Side-chain swaps in a minibinder against the Ribonuclease 3 DRBM domain

A binder at this site must cover exposed aromatic and aliphatic side chains while accommodating the charged residues and loop backbone around them. The site lies on the DRBM domain of Ribonuclease 3 from Mycoplasmopsis synoviae, and the designs were variants of a 90-residue minibinder. All structures and binding outcomes were computed with a model, and none was measured.

Target sequence: DPKSELQEYFQTISAETVKYETIEIPNKRSFESKAWHLNKIYGTGVGLSKKDAEKNAAANALSKLKT

Starting design: SAEERAESLRKLLLSAAKKAKDKAKVRRIAEEAYAEFLRIVKKYGSGERLARALERFARKVVELVAEGVGDRSPAAKERLFEIISFSFNG

Structure prediction before any mutation:
Amino acid sequence: DPKSELQEYFQTISAETVKYETIEIPNKRSFESKAWHLNKIYGTGVGLSKKDAEKNAAANALSKLKT
Amino acid sequence: SAEERAESLRKLLLSAAKKAKDKAKVRRIAEEAYAEFLRIVKKYGSGERLARALERFARKVVELVAEGVGDRSPAAKERLFEIISFSFNG
Repeated sequence: DPKSELQEYFQTISAETVKYETIEIPNKRSFESKAWHLNKIYGTGVGLSKKDAEKNAAANALSKLKT
Repeated sequence: SAEERAESLRKLLLSAAKKAKDKAKVRRIAEEAYAEFLRIVKKYGSGERLARALERFARKVVELVAEGVGDRSPAAKERLFEIISFSFNG
């Protein structure tokens, strides 16, 4: 579960939680989510539901951090 | 802006200080890192020299923070380095 994994990753060094900013895309078929920690976006994702968009944003963040 | 990136770094390190064994040390590191980040950006501007200087800086910050936090494991240091390095970028 990428959301749980991302939170665990940040728990190593931070007292703050990952926050998701999720909005419906104008054509109303999908959602875009941004995974924030403090004042910085670590990942973005798109999905057919808010839950899927957030999972994809978390996965995107993990891929950039673990590279 | 450079100031926004420096503030992001400071906030990250202050959040780490809340969990640290030596909170005062990590708080001091946060303030010193703000100033040093700005100095490095001003000195090198952009490009490969800046990137190398920021990598060296991130490595030094990781060692100091890991000591202050009380978790010097390689996995913790790698995560610190990756998150700190990410904070340098816009």

In the starting design, binder helix 1 lay along target residues Q11 to E16, and helix 4 covered target Y9, F10, I13 and Y42. Each step made one swap in the best design so far.

Step 1. The swap K18Y replaced a helix 1 lysine that lay against target A15 and formed a salt bridge with target E16. It was predicted to diminish binding and was dropped. The variant could not be placed reliably on the target, but loss of the charge pair was a plausible cause.

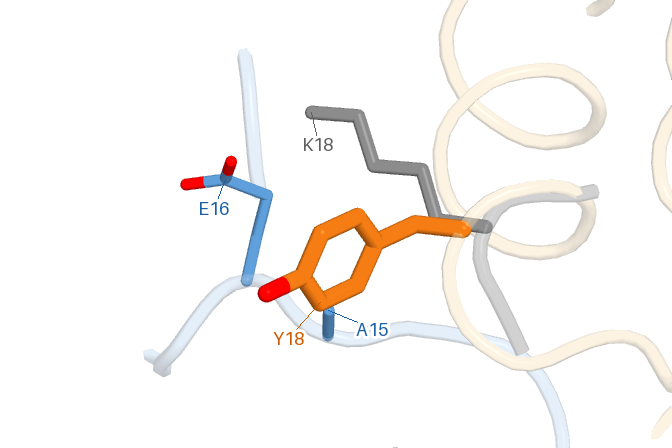
The K18Y swap beside target A15 and E16, with the old side chain in gray, the new one in orange and target residues in blue. Only one of the repeated predictions is pictured each time, with dashes for its possible hydrogen bonds; some don't hold up in repeat predictions, and the text doesn't count them.

Step 2. On helix 4, F86W enlarged a ring that rested on target K40, Y42, K64 and L65. The change was expected to reduce affinity, so phenylalanine stayed. No dependable bound structure emerged; the indole may have been too large for the space among these residues.

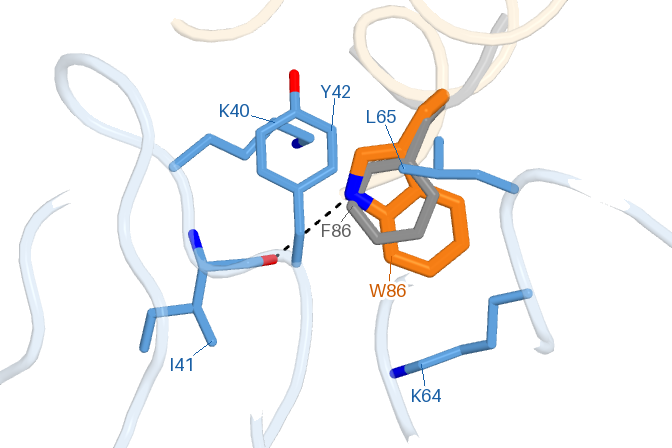
F86W with target K40, Y42, K64 and L65.

Step 3. Binder K19, on helix 1, hydrogen-bonded to the backbone of target Q11 and lay across target S14 and A15 before the swap K19N. Asparagine was predicted to diminish binding and was not kept. Its contacts were uncertain, and its poor fit to helical geometry may have mattered more than the removal of the lysine.

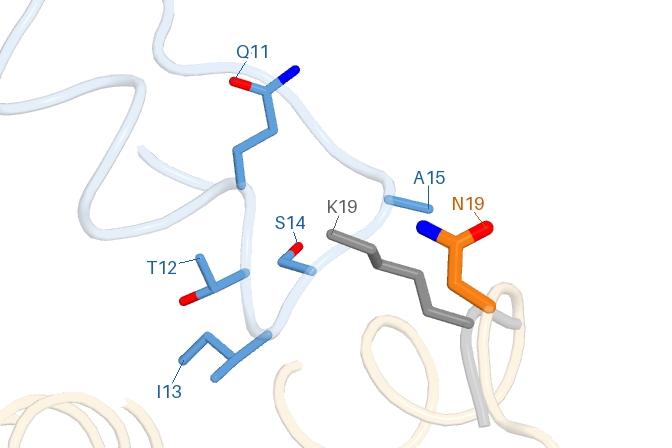
K19N alongside target residues Q11 to A15.

Step 4. R79S shortened a helix 4 arginine that packed against target Y9 and T12 and hydrogen-bonded to the latter. This swap was set aside because it was expected to reduce affinity. The binder's placement was unresolved, though serine was probably too short to reproduce those contacts.

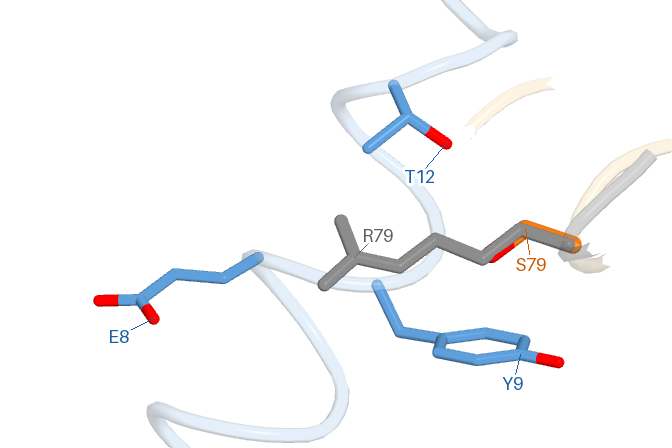
R79S with target E8, Y9 and T12.

Step 5. A75R put arginine at a helix 4 position where alanine had no lasting contact with the target. It was predicted to boost binding and was carried forward. The arginine had no consistent partner either, so direct contacts did not explain the gain.

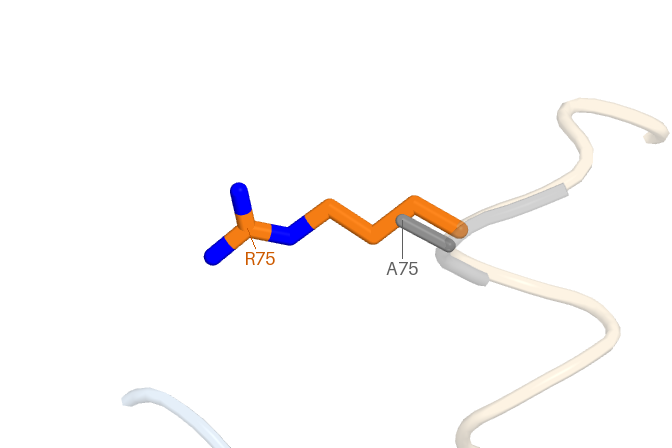
A75R, with no target residue near enough to be drawn.

Step 6. In helix 1, S15Y replaced a serine that hydrogen-bonded to target S14 and to the backbone of target A15 and E16. Tyrosine was expected to reduce affinity, and serine remained. The model gave no trustworthy arrangement of the complex, possibly because so long and rigid a side chain did not fit against the loop.

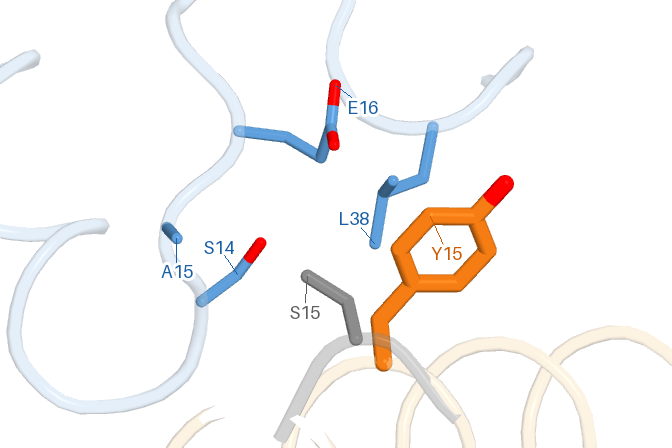
S15Y near target S14, A15, E16 and L38.

Step 7. R79W exchanged the arginine lying on target Y9 and T12 for tryptophan. The swap was predicted to diminish binding sharply and was discarded. New contacts could not be assigned, but a bulky, neutral ring was presumably a poor substitute for a flexible, charged hydrogen-bond donor.

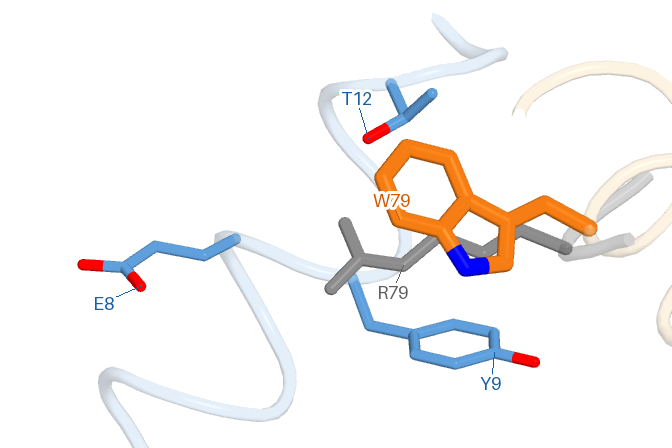
R79W with target E8, Y9 and T12.

Step 8. E82N changed a helix 4 glutamate that hydrogen-bonded to target Y9. It was expected to enhance affinity greatly, and the variant became the best design so far. Asparagine kept that bond, packed against target L65 and hydrogen-bonded to its backbone. A likely reason was that an amide can donate a hydrogen bond to a backbone carbonyl, which a carboxylate cannot.

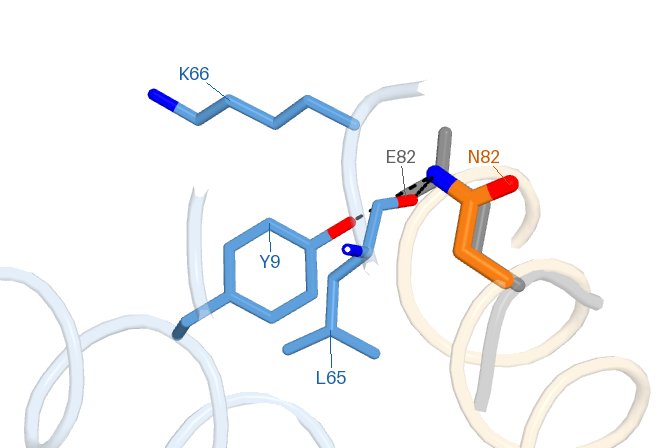
E82N beside target Y9, L65 and K66.

Step 9. R79M substituted methionine for the arginine that covered target Y9 and hydrogen-bonded to target T12. Predicted binding was greatly diminished, and arginine was retained. Methionine still lay against both residues but lacked the hydrogen bond. Together with the serine and tryptophan variants, this suggested that the position needed arginine's charged, polar tip, close to target E8, as well as its packing.

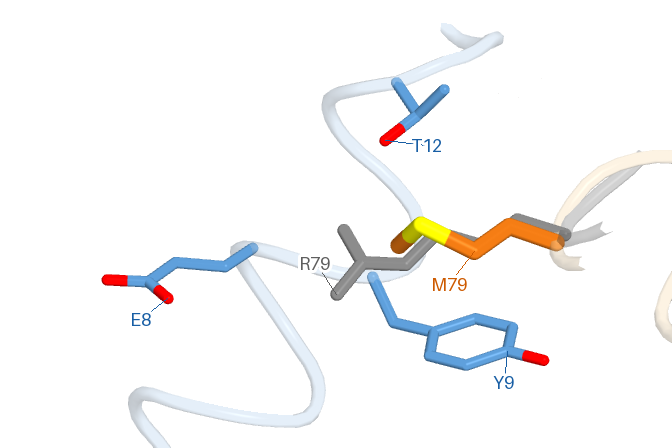
R79M with target E8, Y9 and T12.

Step 10. A76Y enlarged a helix 4 alanine that only grazed target T12 and I13. The swap was predicted to boost binding and was adopted. Tyrosine packed against both residues, while binder R79 gained contact with target I13 and binder S15 settled against target S14. The added coverage apparently outweighed the packing lost between binder L12 and target I13 and between binder N82 and target L65.

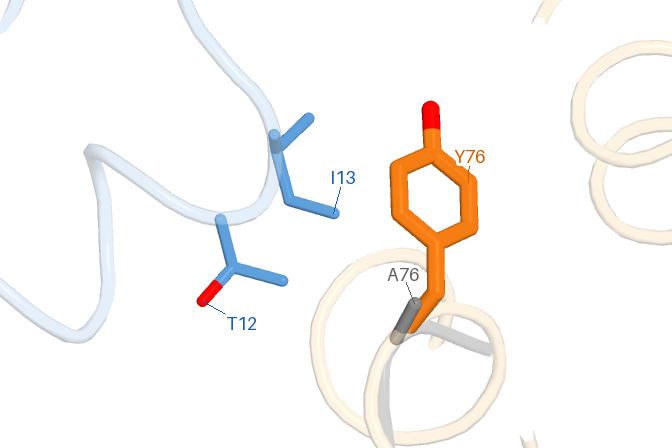
A76Y next to target T12 and I13.

Step 11. A16E introduced glutamate on helix 1, where alanine lightly brushed target I13. It was expected to reduce affinity severely and went no further. Although the bound geometry was uncertain, crowding a carboxylate against a hydrophobic side chain would probably have cost it water without supplying a partner.

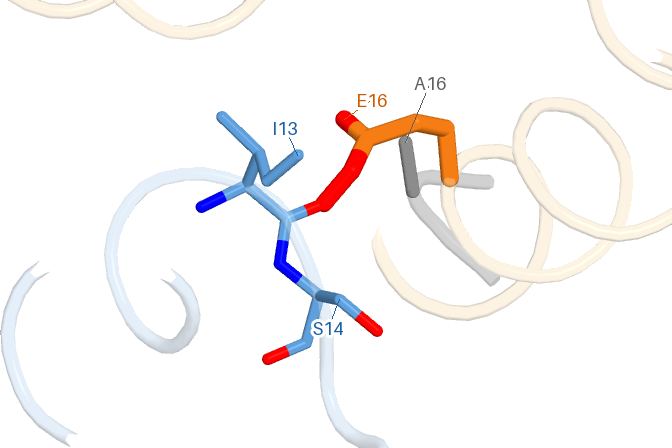
A16E near target I13 and S14.

Step 12. Near the end of helix 4, S87I replaced a serine resting against target K40. Isoleucine was expected to enhance affinity and joined the best design so far. It touched the same lysine, perhaps suiting the hydrocarbon part of that side chain better. The gain came even though binder R5 now sat near the like charge of target K40.

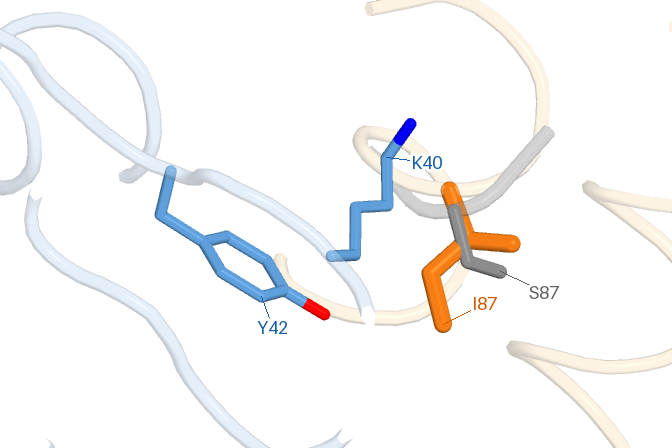
S87I with target K40 and Y42.

Step 13. E4R reversed the charge of a helix 1 residue that had no persistent target contact. Predicted binding was essentially unchanged, and the swap was not taken up. Arginine only skimmed target N39, probably too lightly to matter.

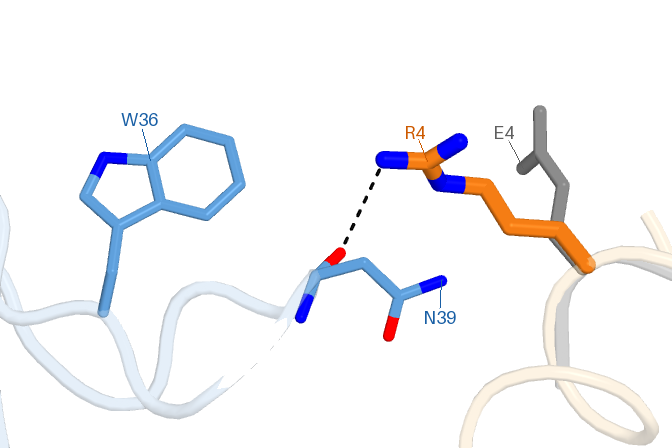
E4R with target W36 and N39.

Step 14. F86L placed leucine where phenylalanine contacted target K40, Y42, K64 and L65. Expected affinity stayed about level, so phenylalanine was kept. Leucine held all those contacts except target K40, and binder R5 no longer lay close to that lysine. Set beside the tryptophan result, this implied that the site tolerated a smaller hydrophobic group more readily than a larger one.

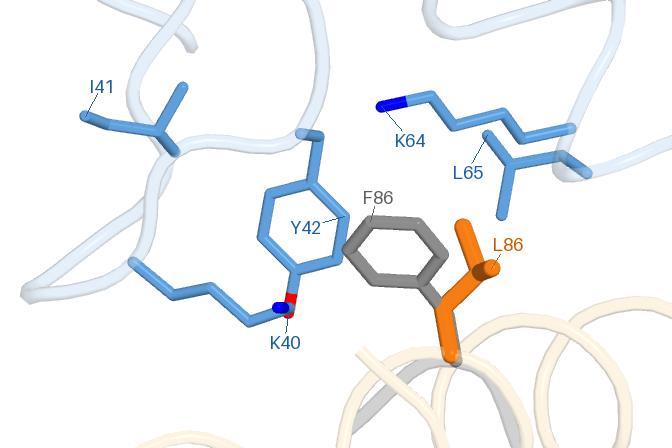
F86L among target K40, Y42, K64 and L65.

Step 15. R75K altered the arginine from step 5, which by now formed a salt bridge with target E8. The swap made little difference to predicted binding, and arginine stayed. Lysine formed the same bridge, suggesting that either positive side chain could serve.

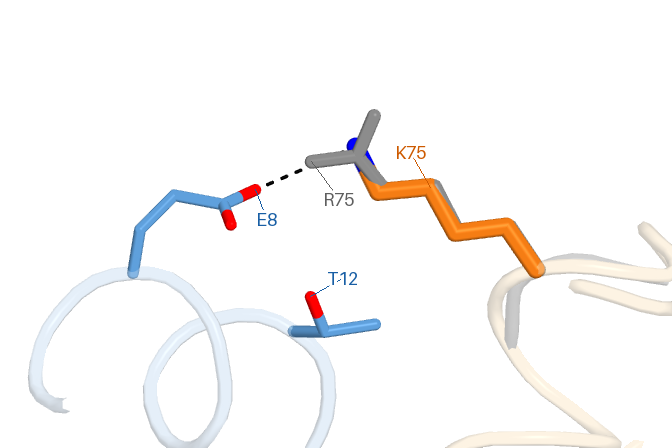
R75K beside target E8 and T12.

Step 16. K19G removed the side chain that reached target Q11, S14 and A15. Affinity was expected to remain much the same, and the swap was not carried forward. Glycine made no stable contact, and binder S15 lost its packing against target S14 and its bonds to the backbone of target A15 and E16. These loop contacts seemed dispensable at this stage. They did not explain why asparagine had fared worse, although that swap preceded the retained helix 4 changes.

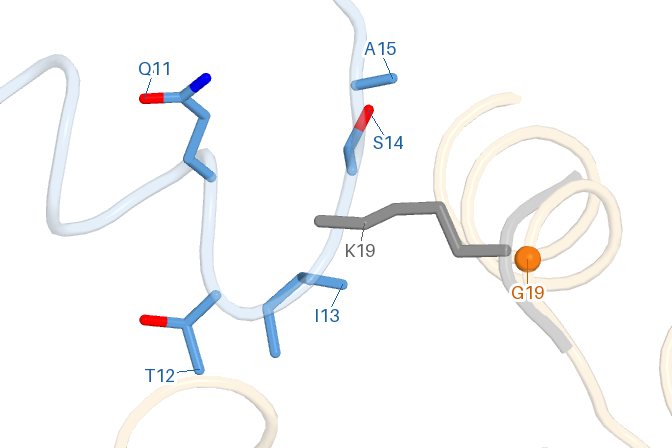
K19G alongside target residues Q11 to A15.

Step 17. S15H put histidine in place of the serine bonded to the target loop from S14 to E16. Predicted binding hardly moved, leaving the best design so far as it was. Histidine lay against target E16 and L38, and binder L12 regained target I13. However, the serine's hydrogen bonds disappeared, binder K18 and K19 left target A15, and binder K18 lost its salt bridge. The gains and losses may have cancelled.

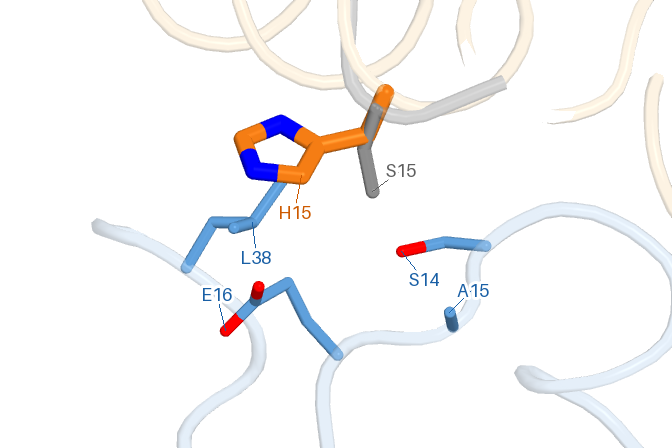
S15H near target S14, A15, E16 and L38.

The best design overall carried A75R, A76Y, E82N and S87I, all on helix 4. It was predicted to bind far better than the start, with a confidently modelled interface.

Final design: SAEERAESLRKLLLSAAKKAKDKAKVRRIAEEAYAEFLRIVKKYGSGERLARALERFARKVVELVAEGVGDRSPRYKERLFNIISFIFNG

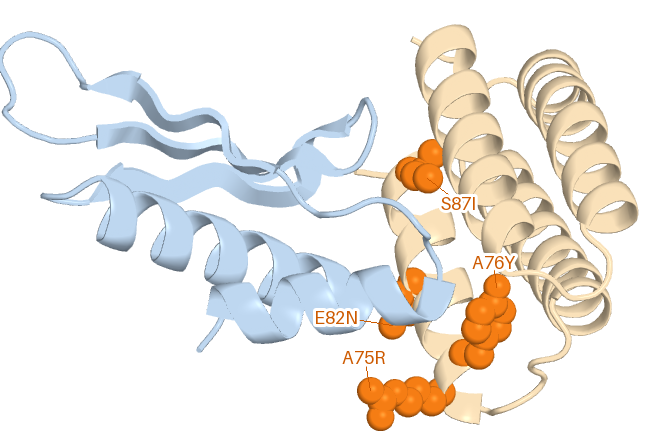
The final complex, with the target in pale blue, the binder in pale orange and side chains that differ from the start as orange spheres.

The predictions favored a binder whose helix 4 covered the target's hydrophobic patch and supplied polar partners at its rim. Binder L80 lay on target I13, and binder I83 on target Y9, F10, I13 and Y42, though neither was varied. Around them, the preferred binder residues were tyrosine at 76 over target T12 and I13, phenylalanine or leucine at 86, and isoleucine at 87 against target K40. Asparagine at 82 linked target Y9 to the backbone of target L65. Arginine at 79, which outperformed every replacement tried, hydrogen-bonded to target T12 and finally paired with target E8, as did either arginine or lysine at 75.

On binder helix 1, the predictions favored lysine at 18 opposite target E16 and a small, uncharged residue at 16, while positions 15 and 19 allowed some latitude in the final design. They weighed most heavily against glutamate at 16 and replacement of arginine at 79, and also against tyrosine at 15 or 18, asparagine at 19 and tryptophan at 86.